Varying an antibody Fv against a 2Fe-2S ferredoxin-type domain

The surface covered by this antibody Fv was made almost entirely of loops. It belonged to a 2Fe-2S ferredoxin-type domain-containing protein from Hymenobacteraceae, and ran from a proline and histidine near the C-terminus, across a cysteine-bearing loop, to a group of arginines and lysines. Nothing was measured experimentally: all structures and binding effects were computational predictions.

Target sequence: MPNLVVQNLANRVVKVAQGQTLLKALQADYIDWMHACGAKGRCTTCRLVVVEGLQHFGPLTESEEKCRAKGRLNDNERLACQCTLTGGDAIGLVPEQTKLPHLTYTD

Starting Fv: VH: QVQLVQSGAEVKKPGASVKVSCKASGYTFTGYGIHWVRQAPGQGLEWMGYIYPKNGVTKYNEKFKGKATMTSDTSASTAYMELSSLRSDDTAVYYCARQIVTQPKLDYWGQGTTVTVSS VL: DIVMTQSPSTLSASVGDRVTITCKASQSIFVLVAWYQQKPGKAPKLLISDADSLESGVPSRFSGSGSGTEFTLTISSLQPDDFATYFCQQKDLYPFTFGQGTKLEIK

The predicted pose of the binder on its target:
């Protein structure tokens, strides 16, 4: 079962089940994560900046491809509401623009 | 059923202060943010800021820093907003509204509190 | 700050008419817009979130559309209860900002 490490949330370790989106895995661990469009892939507020292990993610979804084509999702970013881990562990961080006001970030 | 009930109308002179209350019921108060929005007479809506009652964290629209102070009392399920050094252009209806923290929409609103500042 | 510009400022229409209110954002906000109805002396009522998601209890004659910088609220067949002021609001970045409002009047 791959681990996601959220670097700027004090290196919090989250287990990601097979086929589980990163957002579902974060929610299962009671980690609040921005998803302003309701996790429908119609915005990028749920995005994760991938520091390490980008090759371990499942394929881009149609929603992610559309966001990239429009220049709204960078090559090192994945939508937490859309993406999965299939090939191993990853390290990511919460982007400054989508930080939640009630959480403390370690960067 | 979710309900936000605000304190009654206030008439103040310039230089005074006022504290508006917003009592929540029908949900877990500490699970949601409370936003404050003002509406001057005949004008549109203006976001003032929020408080998150669970930990007391606030965020203010820069326009209202120094004017507004937002607090809460979790034991009373009540949010407060204090306006200081009142001027005539602070005359408005002040609303509280509830927000889901990870999806910032304002789904339930208080009835509003009219604050009138007359010189 | 993101500026939300509504048009028209005032709209005169008759019962049964189809009306459209437009809101333009000063920068892309994806689908992160809400629409509110406000009657005199009353608090705003949330009608639509995420550009097109109808809130519970709102009549199906209300609909929303748009993404990026342009958004529309449509009322397909006006009813007497629909004469009110309508506001759009962006929920992408703080400070949240509202359009100046559109007053829908009886013709």
């Amino acid at each position: 079962m791959p681990n996601l490490v959220v670097q700027n949330l004090a290196n919090r370790v989250v287990k990601v089940a097979q086929g589980q989106t990163l957002l579902k895995a974060l929610q299962a661990d009671y980690i609040d994560w921005m998803h302003a469009c309701g996790a429908k892939g119609r915005c990028t507020t749920c995005r994760l900046v991938v520091v390490e292990g980008l090759q371990h993610f499942g394929p881009l979804t149609e929603s992610e491809e559309k966001c990239r084509a429009k220049g709204r999702l960078n090559d090192n970013e994945r939508l937490a509401c859309q993406c999965t881990l299939t090939g191993g562990d990853a390290i990511g961080l919460v982007p400054e623009q989508t930080k939640l006001p009630h959480l403390t970030y370690t960067d | 059923q979710v309900q936000l009930v605000q304190s009654g109308a206030e008439v103040k002179k310039p230089g005074a202060s006022v504290k508006v209350s917003c009592k929540a019921s029908g949900y877990t108060f500490t699970g949601y943010g409370i936003h404050w929005v003002r509406q001057a007479p005949g004008q549109g809506l203006e976001w003032m800021g929020y408080i998150y009652p669970k930990n007391g964290v606030t965020k203010y629209n820069e326009k209202f820093k120094g004017k507004a102070t937002m607090t809460s009392d979790t034991s009373a399920s009540t949010a407060y907003m204090e306006l200081s050094s009142l001027r005539s252009d602070d005359t408005a209806v002040y609303y509280c509204a509830r927000q889901i923290v990870t999806q910032p929409k304002l789904d339930y609103w208080g009835q509003g509190t009219t604050v009138t500042v007359s010189s | 700050d993101i500026v939300m510009t509504q048009s028209p400022s005032t709209l005169s229409a008759s019962v049964g008419d189809r009306v459209t209110i437009t809101c333009k954002a000063s920068q892309s906000i994806f689908v992160l817009v809400a629409w509110y109805q406000q009657k005199p002396g009353k608090a705003p009522k949330l009608l639509i979130s995420d550009a097109d998601s109808l809130e519970s209890g709102v009549p199906s004659r209300f609909s929303g559309s748009g993404s990026g910088t342009e958004f529309t609220l449509t009322i397909s067949s006006l009813q007497p209860d629909d004469f009110a002021t309508y506001f759009c609001q962006q929920k992408d970045l703080y400070p949240f900002t509202f359009g100046q409002g559109t007053k829908l009047e009886i013709k």

Binder residues carry the prefix H: for the heavy chain or L: for the light chain, while target residues have no prefix. Numbering is sequential along each chain. Each step was built on and compared with the best design so far, called the template.

Step 1, H:p.Tyr50Ile + L:p.Asp50Tyr, underperformed the starting Fv in silico. H:Tyr50 in CDR-H2 had rested on Pro101, and L:Asp50 in CDR-L2 on Cys37. The variant could not be placed reliably on the target, so its contacts were unknown, and neither change could be blamed alone.

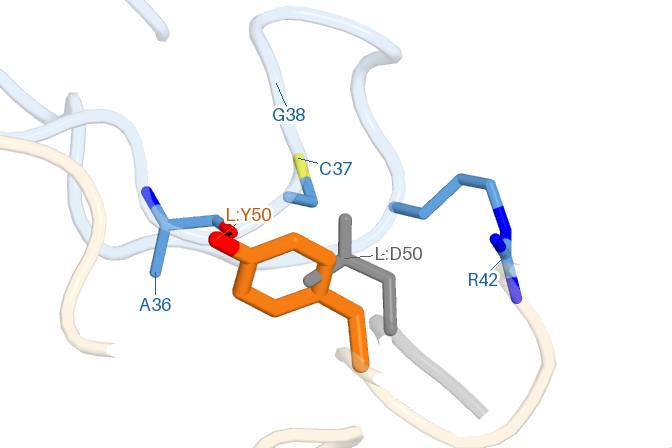
L:p.Asp50Tyr is shown with the old side chain in gray, the new one in orange, and target residues Ala36, Cys37, Gly38 and Arg42 in blue. Each close-up shows one of several predicted models, with close polar atoms joined by dashes; the text goes by what most predictions agree on, which may be fewer bonds.

In step 2, H:p.Gln103Ile roughly matched the template in silico and was not kept. The CDR-H3 glutamine had lain against His35, and isoleucine held that contact while also reaching Ala36. The extra nonpolar contact apparently added little.

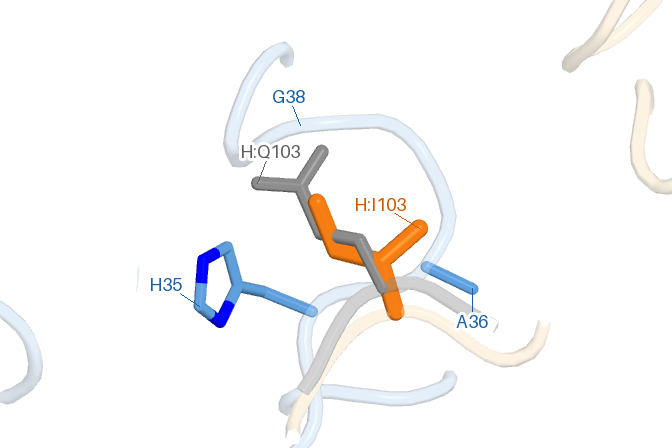
H:p.Gln103Ile is shown beside target His35, Ala36 and Gly38.

Step 3, L:p.Val31Ser, made no clear difference in silico, and the template stood. Valine in CDR-L1 had leaned on Arg42, whereas serine only grazed Arg42 and Cys37. Meanwhile L:Asp50 gained a salt bridge to Arg42, and L:Ser28 a backbone hydrogen bond to Arg72, which may have offset the thinner packing.

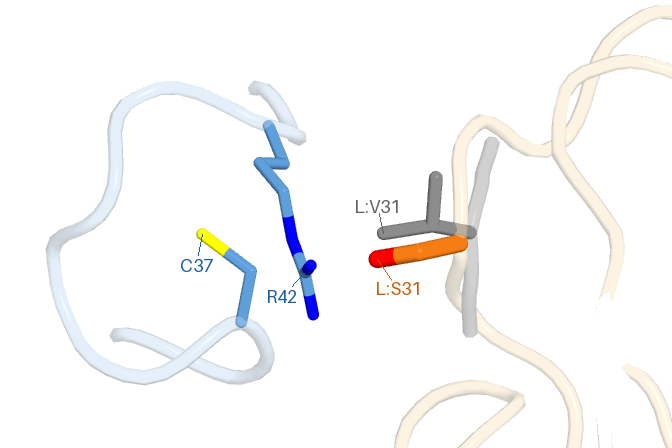
L:p.Val31Ser appears with target Cys37 and Arg42.

With L:p.Leu32Phe, step 4 underperformed by a wide margin in silico. The CDR-L1 leucine had nestled against Ala36, Cys37 and Cys43, and no dependable complex was obtained with phenylalanine. Both side chains are hydrophobic, so the likely problem was shape: a broad, rigid ring may not have fitted so close to the loop.

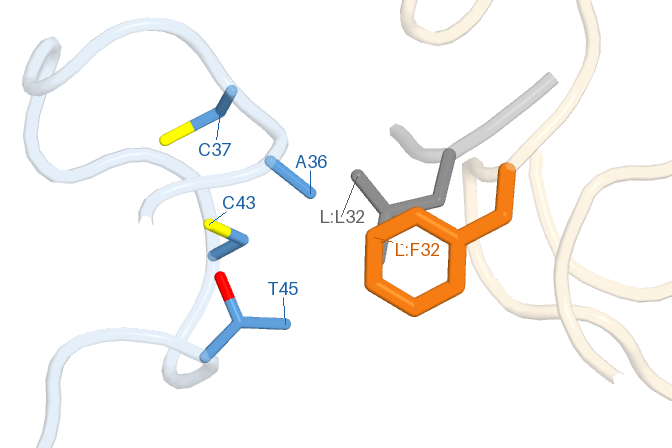
Target Ala36, Cys37, Cys43 and Thr45 are drawn around L:p.Leu32Phe.

Step 5 introduced H:p.Thr102Tyr, which greatly underperformed in silico. This CDR-H3 threonine had touched Asp32, Trp33 and His35 while its backbone hydrogen-bonded to that of His35. The variant's placement was uncertain. Backbone pairing holds two chains close together, and compact threonine plausibly suited that arrangement better than tyrosine.

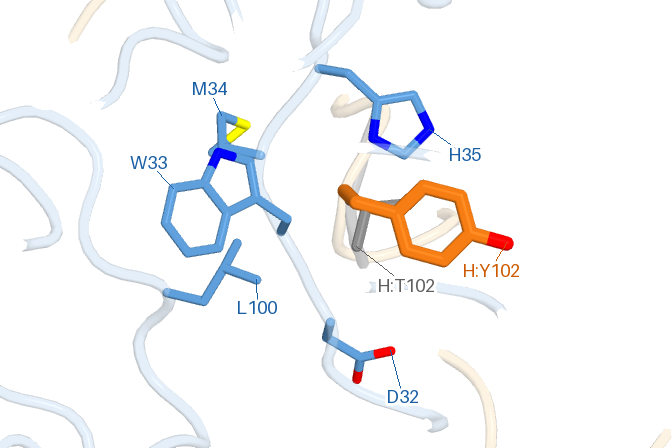
H:p.Thr102Tyr is shown with target Asp32, Trp33, Met34, His35 and Leu100.

Step 6 combined H:p.Pro104Tyr + L:p.Leu32Tyr and underperformed heavily in silico. Both original residues had contacted Ala36, the leucine also meeting Cys37 and Cys43, and the variant gave no trustworthy binding geometry. Given step 4, a ring at L:32 could have been enough to cause the loss, so little could be concluded about H:104.

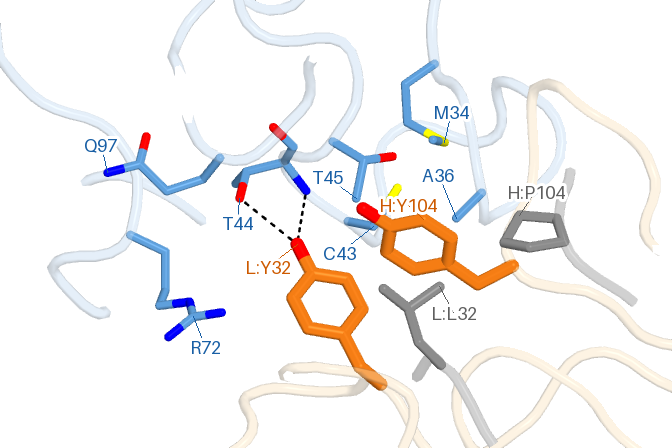
H:p.Pro104Tyr + L:p.Leu32Tyr is drawn with target residues including Met34, Ala36, Cys43 and Thr45.

In step 7, L:p.Ser28Asp outperformed the template in silico and was carried forward. The CDR-L1 serine had hydrogen-bonded to Arg72. Aspartate formed a salt bridge with Lys70, on a target helix, and a backbone hydrogen bond to Arg72. Nearby, L:Asp92 gained a salt bridge to Arg72 and L:Phe30 came against Arg42. A negative charge probably complemented this basic patch better than a neutral hydroxyl.

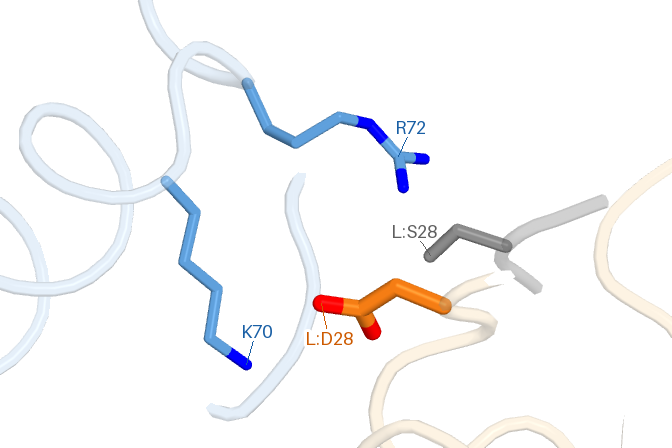
L:p.Ser28Asp is shown next to target Lys70 and Arg72.

Step 8, L:p.Asp28Lys, underperformed the new template sharply in silico. It removed the carboxylate that had paired with Lys70, and the model no longer settled on a credible complex. Repulsion from Lys70 and Arg72 was a reasonable inference, consistent with the order at this position: acidic first, neutral next, basic last.

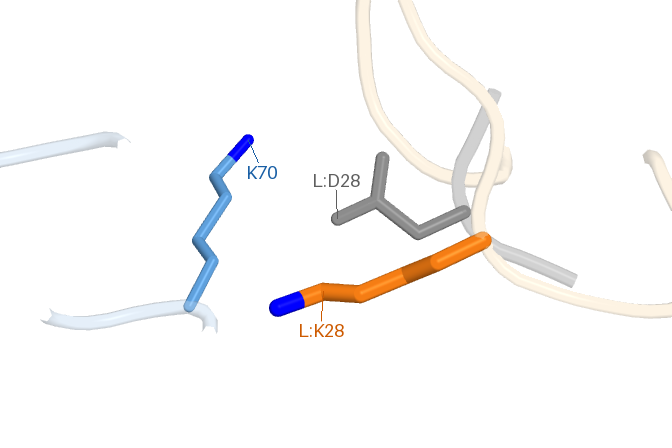
L:p.Asp28Lys is shown near target Lys70, with the variant laid onto the earlier design's pose.

H:p.Thr102Ile + L:p.Asp50Val, in step 9, underperformed severely in silico. In the template, H:Thr102 had touched Asp32 and Trp33 and paired with the His35 backbone, while L:Asp50 had contacted Cys37 and made a backbone hydrogen bond to Arg42. The new contacts could not be assigned with confidence. Both changes put a hydrophobic group where a polar one had sat near charged target residues, and either or both may have been costly.

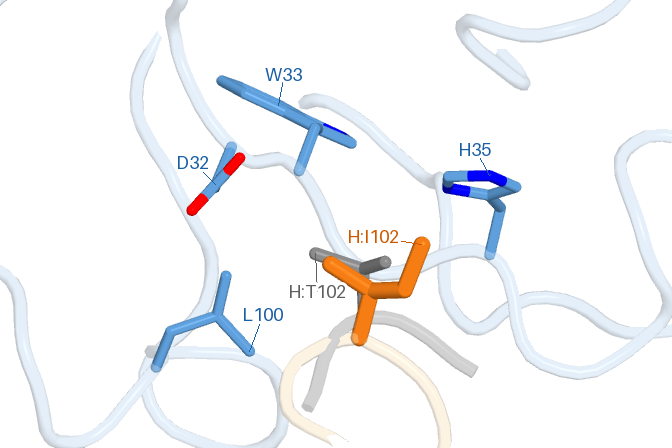
H:p.Thr102Ile appears with target Asp32, Trp33, His35 and Leu100.

Step 10 made the change H:p.Tyr52His, and this variant outperformed in silico, becoming the template. In CDR-H2, histidine lay against Pro101 and His102 just as tyrosine had, while H:Val57 largely slipped off Pro101. The smaller ring may have fitted more comfortably, but the contacts did not explain the gain.

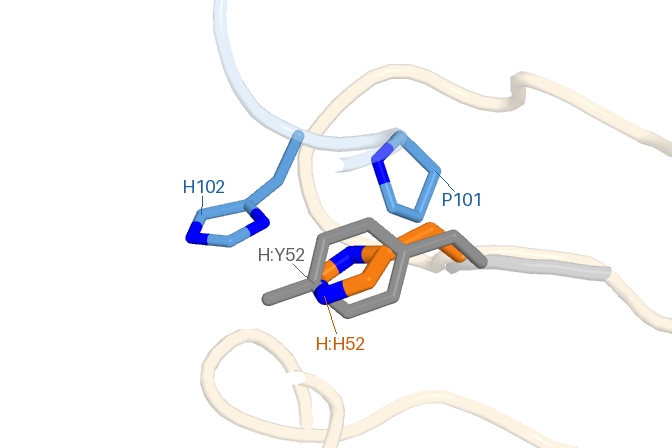
H:p.Tyr52His is drawn beside target Pro101 and His102.

In step 11, H:p.Pro104Arg outperformed the template in silico and was retained. Proline had touched Met34 and Ala36, and of these arginine kept only Met34. Its CDR-H3 neighbours gained contacts, however: H:Val101 with Pro101 and H:Thr102 with His35. Proline restricts the backbone, so replacing it may have let the loop settle more closely on the target.

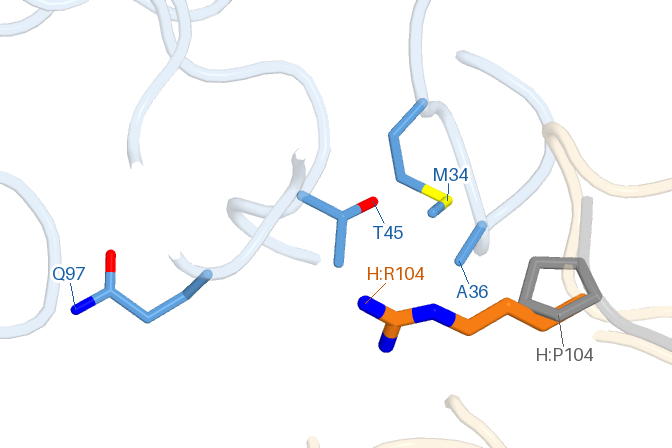
Target Met34, Ala36, Thr45 and Gln97 are shown around H:p.Pro104Arg.

Step 12 paired H:p.Val57Trp + L:p.Phe30Ser, and the pair underperformed in silico. Tryptophan rested on Pro101, which valine had only brushed. Phenylalanine, though, had covered Arg42, Cys43, Thr44 and Arg72, whereas serine reached only Cys43, and the salt bridge from L:Asp28 to Lys70 disappeared. The light-chain losses may have outweighed the new heavy-chain contact, but neither change was tested alone.

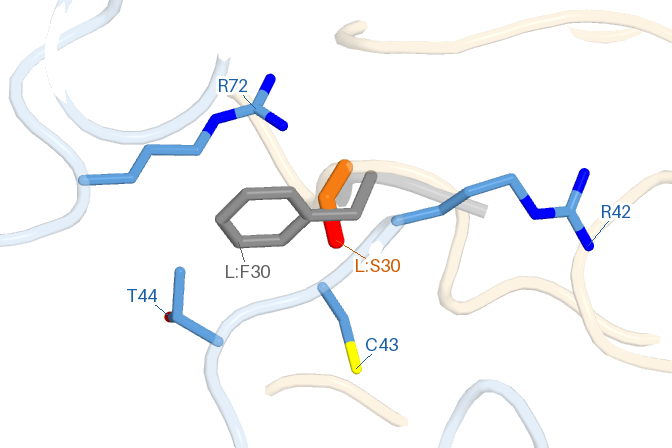
L:p.Phe30Ser is shown with target Arg42, Cys43, Thr44 and Arg72.

Step 13, L:p.Phe30Asp + L:p.Val31Thr, outperformed in silico, and both changes entered the template. Aspartate gave up the ring's contacts with Arg42 and Thr44, stayed against Cys43 and Arg72, and formed salt bridges with Lys70 and Arg72. Threonine leaned on Arg42 as valine had, and L:Asp50 gained a salt bridge to that arginine. The more polar loop may have suited its basic surroundings, although the credit could not be divided between the changes.

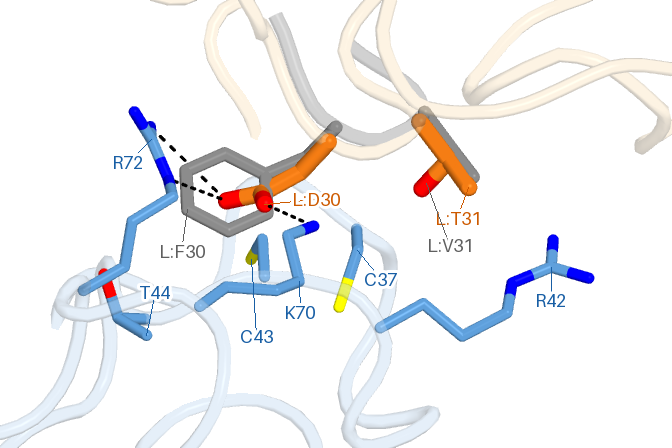
L:p.Phe30Asp + L:p.Val31Thr appears with target Cys37, Arg42, Cys43, Thr44, Lys70 and Arg72.

With H:p.Tyr50Phe, step 14 came out about level in silico, so tyrosine stayed. Either ring sat on Pro101, and elsewhere L:Asp30 picked up a contact with Arg42. The tyrosine hydroxyl therefore seemed to contribute little.

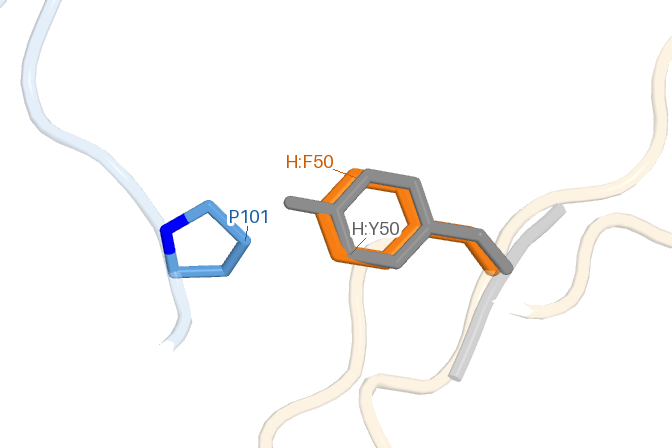
H:p.Tyr50Phe is drawn beside target Pro101.

In step 15, L:p.Asp30Met performed much like the template in silico and was not adopted. Methionine preserved the packing against Cys43 and Arg72, but the salt bridges from this position vanished, as did the one between L:Asp28 and Lys70. Nonpolar packing may have compensated, since burying charges costs them their contact with water. This cautioned against attributing step 13 simply to the salt bridges of L:Asp30.

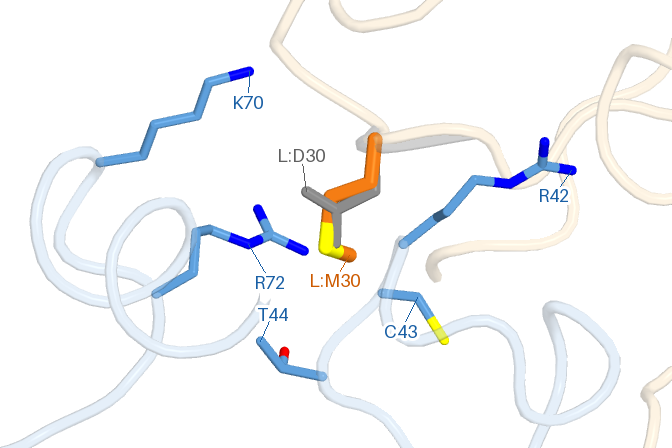
L:p.Asp30Met is shown among target Arg42, Cys43, Thr44, Lys70 and Arg72.

Step 16, H:p.Thr102Trp, underperformed in silico and was set aside. Tryptophan kept the contacts with Asp32 and His35 and the backbone pairing with His35, even adding a backbone hydrogen bond with Ala36. It lost Trp33, however, and H:Val101 lost His102, suggesting that the loop had shifted to accommodate it. Size alone was not the explanation, since the smaller tyrosine had cost more, albeit on an earlier template.

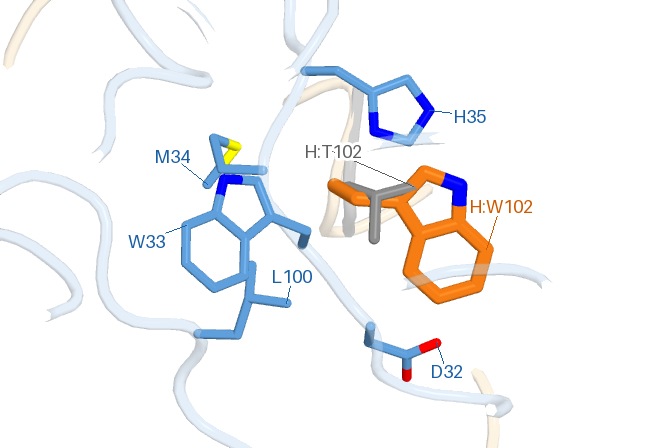
H:p.Thr102Trp appears with target Asp32, Trp33, Met34, His35 and Leu100.

The best design overall was the template from step 13, which far outperformed the starting Fv in silico. It carried H:p.Tyr52His + H:p.Pro104Arg + L:p.Ser28Asp + L:p.Phe30Asp + L:p.Val31Thr.

Final Fv: VH: QVQLVQSGAEVKKPGASVKVSCKASGYTFTGYGIHWVRQAPGQGLEWMGYIHPKNGVTKYNEKFKGKATMTSDTSASTAYMELSSLRSDDTAVYYCARQIVTQRKLDYWGQGTTVTVSS VL: DIVMTQSPSTLSASVGDRVTITCKASQDIDTLVAWYQQKPGKAPKLLISDADSLESGVPSRFSGSGSGTEFTLTISSLQPDDFATYFCQQKDLYPFTFGQGTKLEIK

Its interface was predicted with confidence. In that model, H:Arg104 also hydrogen-bonded to the backbone of Gln97, H:Asn55 to that of Pro101, and L:Lys91 to that of Ala36. L:Asp50 and L:Asp52 each formed salt bridges with Lys40 and Arg42.

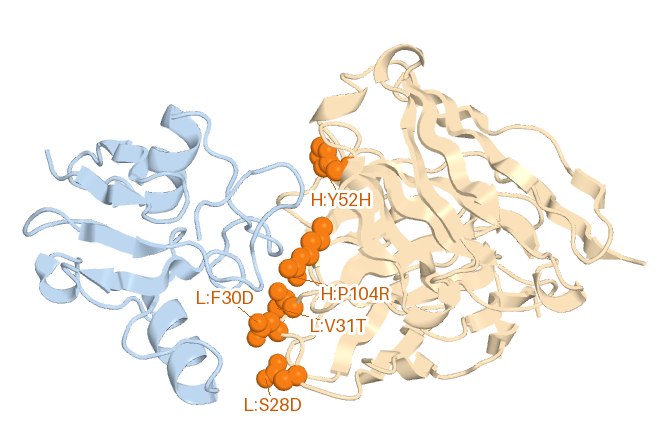
The whole final complex is shown with the target in pale blue, the binder in pale orange, and side chains that differ from the start as orange spheres.

Against the basic side of this target, the predictions favored an acidic light chain: aspartate at L:28 facing Lys70, accompanied by L:Asp92 at Arg72 and by L:Asp50 and L:Asp52 at Lys40 and Arg42. At L:30, aspartate and methionine served about equally, both reaching Cys43 and Arg72. In the centre, they favored leucine at L:32 against the cysteine loop, threonine at H:102 paired with the His35 backbone, and arginine over proline at H:104. Around Pro101 and His102, they preferred histidine to tyrosine at H:52 and accepted either tyrosine or phenylalanine at H:50, while H:103 and L:31 elsewhere tolerated some variation. The choices to avoid for predicted binding were a positive charge at L:28 and aromatic side chains at L:32 or H:102. Replacing L:Asp50 with a hydrophobic residue or shrinking L:30 to serine also looked unfavorable, though these were seen only alongside other changes.